# Designing a minibinder for a TfoX N-terminal domain-containing protein

Target, from Microbacteriaceae: MAEGFNQAFADVAFALQSDPDDDVTLDGDRLLVKGRLFAYLDGSALVVDLPAPRSADLIERGVAQPATGSTAATGAWTAITAEDDWPELASEAHQFVGEPAVGRDS

Starting binder, 91 residues: SAAKRVAALGKQTRQMIAFAREEAAKLRSPEDLKQLAEFLKRQIAEQSARLEEHKRRGEISPRRYEKAANLLRELAAEVEKLEERIARMEQ

Co-folded model of the target and the binder:
């Protein structure tokens, strides 16, 4: 029942914006890189768009769960409830989604 | 580079000001407003420390220092408004 202000999410959002290239936009509880959604807050979980193998590994280890988003993921929407993991995984999603889309159309 | 980190500090502070105003407009309980105020106070302290470190290391011009300092004062003013609002809500 996370309503109101989520400090852990705010911490992650502003840490990502400190990147010198600073392509990150915060829109409510959604984080975008160059207009593409890479993370959002869903209740008490941070849902991030990670490479499919990374997502599968996290789910296998029991630290993440499959999720869906309002848009199709570049890899796989992955729900993370342990706030200690949010900074690293949000950064990974930021880099993943912000990369040029070379894997689909060469 | 130090120049990119200094520029990012200013941009981030401007984004924090916008975020503070947006959150203050949405949040309804004194408990949530207190959490926002405490978050912003911590951010001000951290950004101020980074700004002063850049100054001590000679990595920021006086003009860029004053711009960043002005933005931090503007952010602090948002915290003051939150604390006044909280006080009124709890009367």
């Amino acid at each position: 029942m996370a309503e109101g202000f989520n400090q852990a999410f705010a911490d992650v959002a502003f840490a990502l914006q400190s990147d010198p290239d600073d392509d990150v936009t915060l829109d409510g509880d959604r984080l975008l890189v160059k207009g593409r959604l890479f993370a959002y807050l869903d209740g008490s979980a941070l849902v991030v768009d990670l490479p499919a193998p990374r997502s599968a590994d996290l789910i296998e280890r029991g630290v993440a769960q499959p999720a869906t988003g309002s848009t199709a993921a570049t890899g796989a929407w992955t729900a993370i409830t342990a706030e200690d993991d949010w900074p690293e995984l949000a950064s990974e999603a930021h880099q993943f989604v912000g990369e040029p889309a070379v894997g689909r159309d060469s | 580079s130090a120049a990119k980190r200094v520029a990012a500090l200013g941009k981030q502070t401007r984004q924090m000001i916008a975020f503070a105003r947006e959150e203050a407009a949405k949040l309804r309980s004194p408990e949530d407003l207190k959490q926002l105020a405490e978050f912003l106070k911590r951010q001000i302290a951290e950004q101020s420390a980074r700004l002063e470190e850049h100054k001590r290391r000679g990595e920021i011009s006086p003009r860029r220092y004053e711009k960043a300092a002005n933005l931090l004062r503007e952010l602090a003013a948002e915290v003051e408004k939150l604390e006044e609002r909280i006080a009124r809500m709890e009367q």

The site centres on the target's F5, in a loop, and a target helix bearing Q7, A10, D11 and F14. Binder helices 1 and 2 cover the two aromatic rings, while helix 2 also meets the aspartate. Below, residues belong to the binder unless labelled as the target's.

All structures and outcomes here are computed predictions, and no binding was measured. Each variant is compared with the reference, the best design so far, beginning with the starting binder.

## 1. K11V, L27T, F39W

Problem: Would the binder bind better or worse after K11V, L27T and F39W?

Solution: Neither; predicted binding is similar, so the reference stays. In helix 2, W39 keeps the phenylalanine's packing against target F5, Q7, A10 and F14 and hydrogen-bonds to target D11. However, T27 only grazes the target loop, D32 leaves target G4, and R42 loses its salt bridge to target D11. Gains and losses may cancel. Position 11 makes no lasting contact either way.

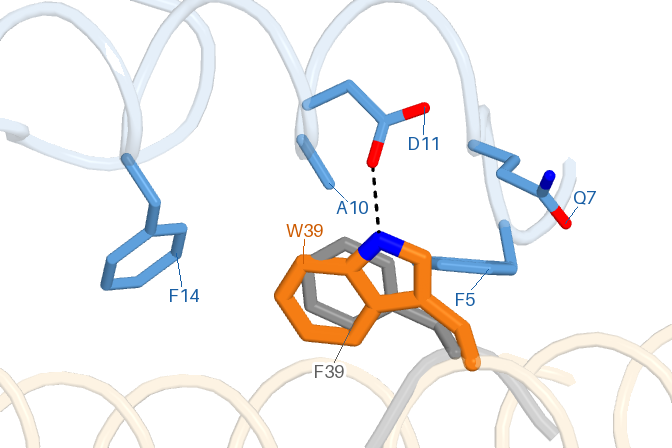
F39W near target F5, D11 and F14, with the old side chain gray, the new one orange and target residues blue. Dashes in these pictures mark polar contacts in a single prediction; a bond that most other predictions lack is treated as absent in the text.

## 2. K11H, L27D, Q35Y

Problem: If built, would the K11H, L27D, Q35Y variant beat the reference?

Solution: Probably not; it is predicted to fall far short. Y35 rests against target F5, which glutamine only brushed, but D27 gives up leucine's contacts with target G4 and F5. Position 11 remains unengaged. A charge near the aromatic patch may be costly, though no substitution is tested alone.

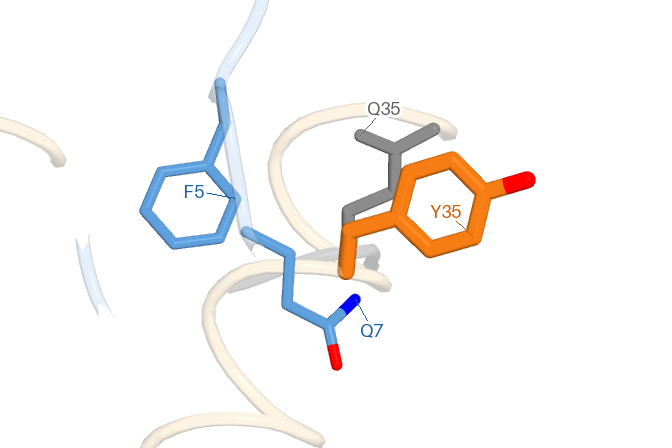
Q35Y beside target F5 and Q7.

## 3. K11R, E23K, D32E

Problem: Does the K11R, E23K, D32E variant gain or lose affinity?

Solution: It loses a great deal of predicted affinity, and the binder sits differently. Position 23 leaves target F5 to pair with target D11 and lie against target F14. Position 32 loses target G4, and R11 finds no stable partner. The charge reversal at 23 may draw helix 1 into a poorer arrangement.

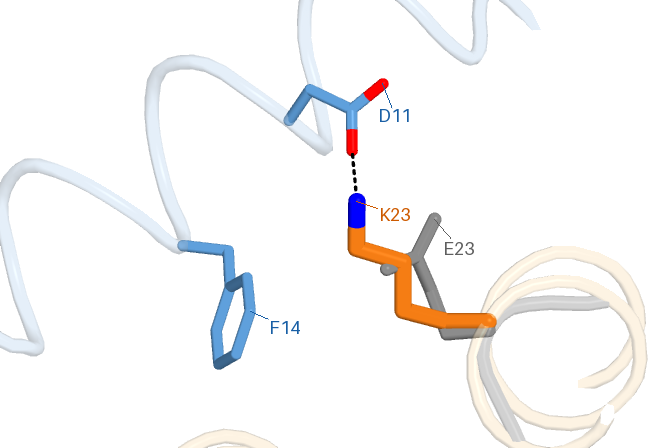
E23K near target D11 and F14, with the old binder laid onto the new pose.

## 4. L27G

Problem: With L27G, does the binder hold the target any differently?

Solution: Not really; the modelled hold is about the same, and L27 stays. Glycine removes this loop residue's packing against target G4 and F5. Neighbouring R28 may compensate, since it now touches target G4 and hydrogen-bonds to its backbone.

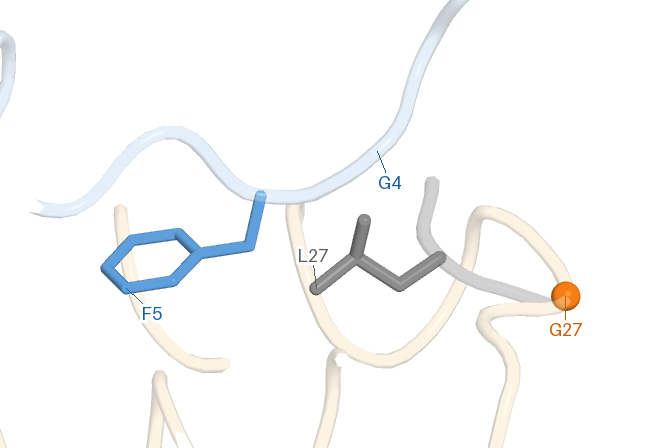
L27G beside target G4 and F5.

## 5. Q12V, E23Y, K26S

Problem: How do Q12V, E23Y and K26S affect the favourability of binding?

Solution: It drops sharply in the prediction. V12 still touches target F14 but cannot replace glutamine's hydrogen bond to that backbone, and it loses target S18. Y23 keeps target F5 and bonds to the backbone of target N6, while S26 loses a faint contact with target G28. These three helix 1 effects cannot be separated.

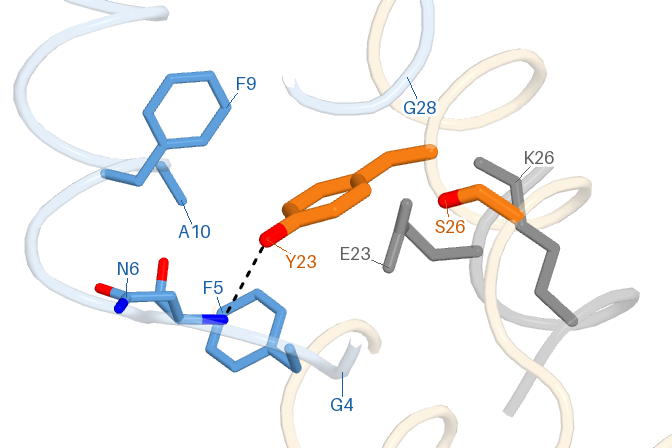
E23Y and K26S near target F5, N6 and G28.

## 6. K4R, E22Q, D32L

Problem: What is the call on K4R, E22Q and D32L: keep, cut or indifferent?

Solution: Cut; predicted binding worsens. R4 gains a salt bridge to target D21, and position 22 still just skims target G28. L32 only brushes target E3 and G4, whereas aspartate sat against that glycine. Leucine may suit this polar stretch of loop poorly, though the other substitutions could contribute.

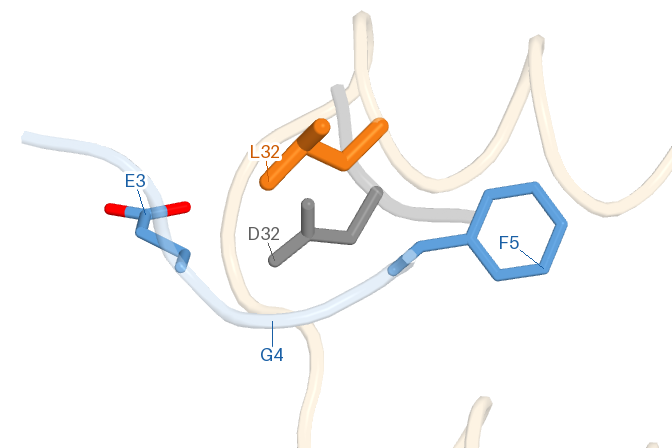
D32L beside target E3, G4 and F5.

## 7. L27M

Problem: Would binding be better or worse after L27M?

Solution: Worse, according to the prediction. Methionine retains target F5 but loses target G4, while R42 gains a hydrogen bond to target Q7. Since glycine at 27 is tolerated, lost packing alone does not explain the decline.

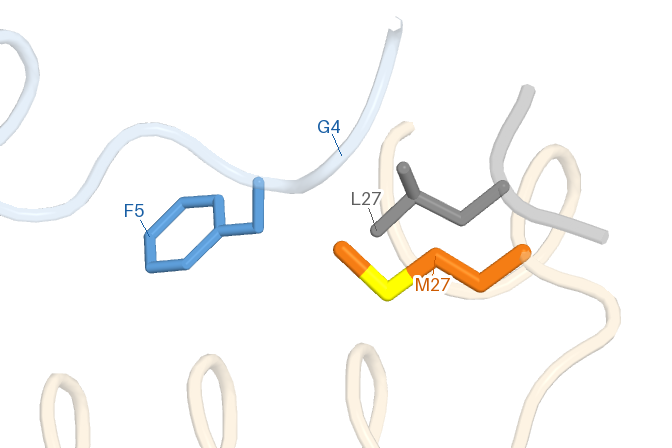
L27M beside target G4 and F5.

## 8. D32T, F39M, R42Y

Problem: Would a variant carrying D32T, F39M and R42Y outbind the reference?

Solution: Probably not; it is predicted to be far worse and cannot be placed reliably on the target. In the reference, these helix 2 residues supply a contact with target G4, broad aromatic packing and a salt bridge to target D11. Replacing all three may remove too much support.

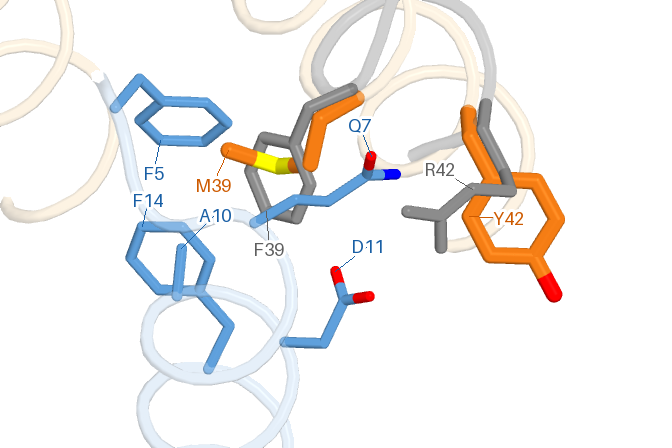
F39M and R42Y with target F5, Q7, D11 and F14.

## 9. Q43R

Problem: Does Q43R gain or lose affinity?

Solution: Neither; computed affinity is about level, so Q43 stays. Its hydrogen bond to target D11 becomes a salt bridge, and D32 gains a bond to the backbone of target F5. With R42 already pairing with target D11, a second positive charge may add little.

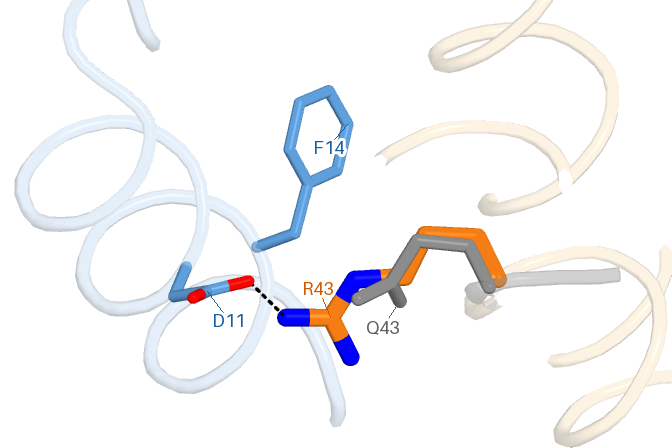
Q43R beside target D11 and F14.

## 10. F39N

Problem: Does swapping in F39N change the binder's hold?

Solution: Yes, the predicted hold weakens. Phenylalanine spans target F5, Q7, A10, D11 and F14, whereas asparagine only touches target F5 and hydrogen-bonds to target D11. New contacts from Q12, Q15 and Q43 apparently cannot make up for the ring's broad nonpolar surface.

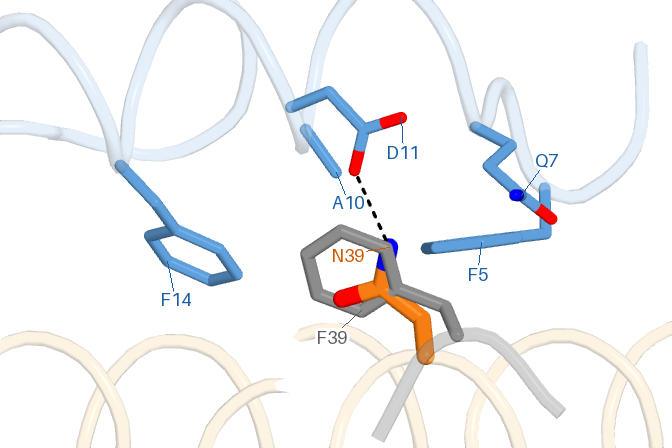
F39N among target F5, A10, D11 and F14.

## 11. K26R

Problem: What does K26R do to the favourability of binding?

Solution: Predicted favourability rises, and this variant becomes the reference. Lysine, at the end of helix 1, scarcely reaches target G28. Arginine instead lies against target M1 and hydrogen-bonds to the backbone of target A2, E3 and G4. Its guanidinium group offers several donors, which plausibly secure the target's N-terminal loop. Elsewhere, R5 meets target P20 and D32 bonds to the backbone of target F5.

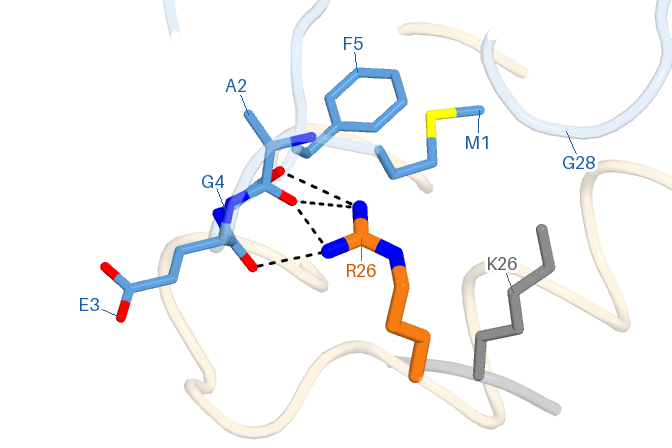
K26R with target M1, A2, E3, G4 and G28.

## 12. M16L

Problem: Is M16L one to keep, to cut, or neither?

Solution: Neither; expected binding is flat, and M16 stays. Both side chains cover target F14, suggesting that either hydrophobic shape serves. R42 gains a hydrogen bond to target Q7, while R5 loses its packing against target P20.

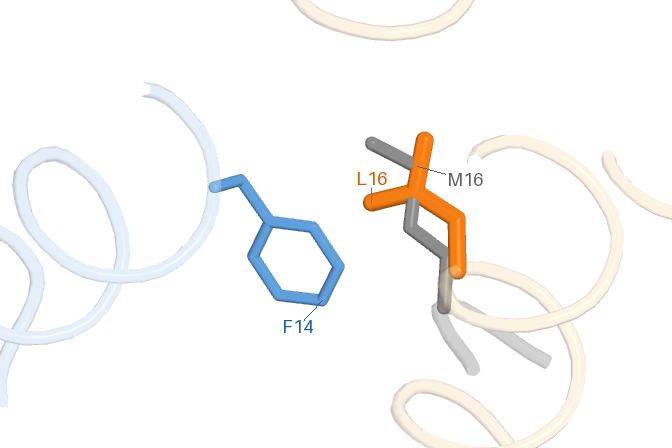
M16L beside target F14.

## 13. Q12L, Q15K, Q35A

Problem: Would the binder do better or worse with Q12L, Q15K and Q35A?

Solution: Better, by prediction; all three join R26 in the new reference. L12 gives up a backbone hydrogen bond but lies along target F14, Q17 and S18. K15 preserves the bond to target Q17, adding a salt bridge to target D22 and a bond to the backbone of target V24. A35 touches target F5 as glutamine did.

K11 now also pairs with target D22, and F39 and R42 gain contacts with target Q7. Better charge matching may help, but the credit belongs to the whole set.

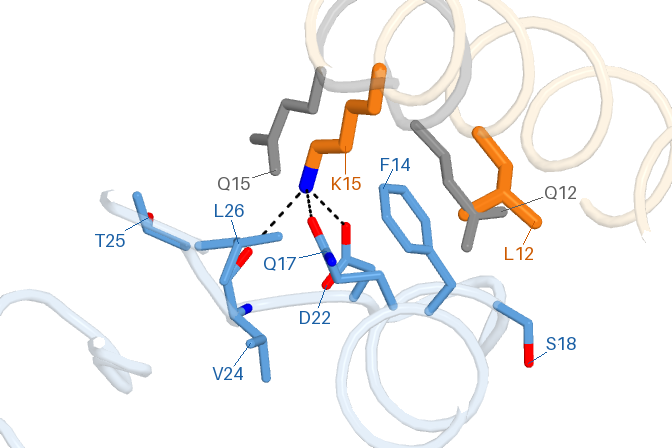
Q15K and Q12L near target F14, Q17, S18, D22 and V24.

## 14. K11M

Problem: If built, would the K11M variant surpass the reference?

Solution: Probably not; predicted binding falls short. Uncharged methionine loses the salt bridge to target D22, and K15 loses its hydrogen bonds to target Q17 and V24. Although unengaged in the starting binder, K11 now appears to support a polar network.

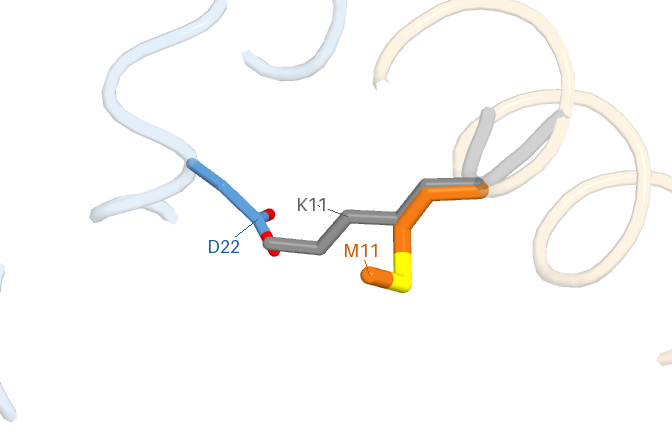
K11M beside target D22.

## 15. R42K

Problem: Is affinity gained or lost with R42K?

Solution: Neither; modelled affinity is about the same, so R42 remains. Lysine keeps the salt bridge to target D11 but drops the hydrogen bond to target Q7, suggesting that this bond adds little.

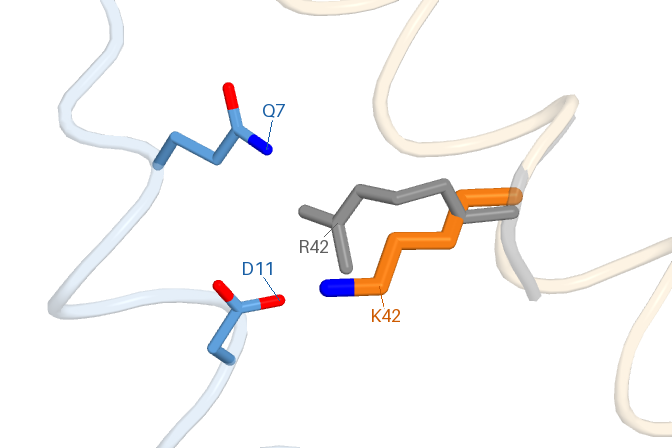
R42K beside target Q7 and D11.

## 16. F19M, A35I, L36V

Problem: Does the F19M, A35I, L36V variant grip the target any differently?

Solution: Yes, its predicted grip loosens. M19 keeps target F5 and F14 but loses target L26, on a strand. I35 and V36 still meet target F5, and I35 adds target Q7. Nearby, E23 gains a contact while K15, L27 and D32 lose some. Either the missing ring or altered packing along helix 2 could be responsible.

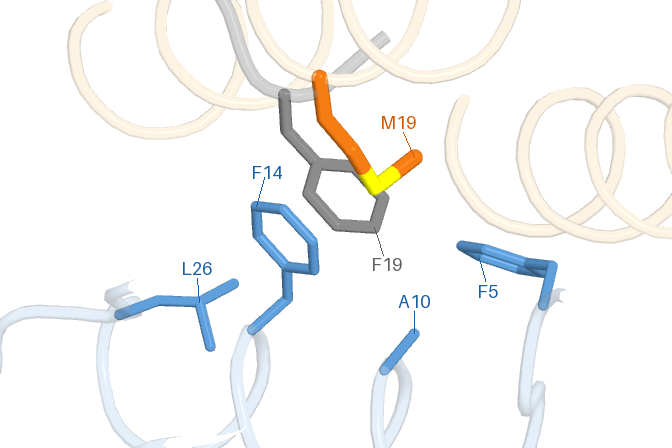
F19M among target F5, A10, F14 and L26.

## 17. R5M, K15Y, M16L

Problem: Keep, cut or indifferent for R5M, K15Y and M16L?

Solution: Cut; computed binding is much worse. M5 settles closer against target P20 and L16 still covers target F14, but Y15 forfeits lysine's bonds to target Q17, D22 and V24. Since M16L alone is neutral in an earlier reference, losing K15 is a likely cause, though R5M is not ruled out.

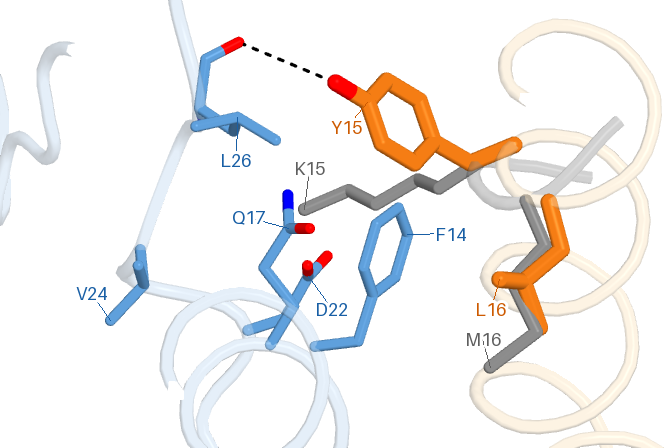
K15Y and M16L near target F14, Q17, D22 and V24.

## The best design and what the target wants

Variant 13, carrying Q12L, Q15K, K26R and Q35A, is best overall. It is predicted to bind far better than the starting binder, with a confidently modelled interface.

Final sequence: SAAKRVAALGKLTRKMIAFAREEAARLRSPEDLKALAEFLKRQIAEQSARLEEHKRRGEISPRRYEKAANLLRELAAEVEKLEERIARMEQ

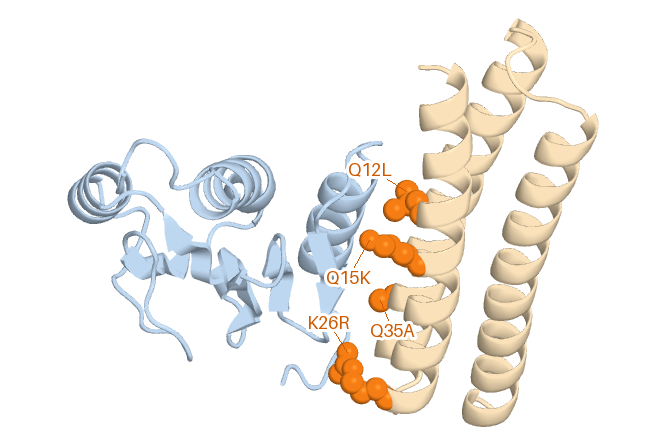
The final complex, with the target pale blue, the binder pale orange and side chains that differ from the start as orange spheres.

The predictions favour a hydrophobic centre over target F5 and F14. Position 39 suits a large aromatic, and the best design surrounds it with F19, L36, A35, L12 and M16, where leucine also serves.

Around that centre, they favour positive charges and hydrogen-bond donors: arginine at 26 for the target's N-terminal backbone, lysines at 11 and 15 for target D22, and arginine or lysine at 42 for target D11.

They disfavour asparagine at 39, methionine at 27, and removing the charge at 11 once it pairs with target D22. Keeping K15, F19, E23 and D32 also looks prudent, although the evidence for each comes only from combined substitutions.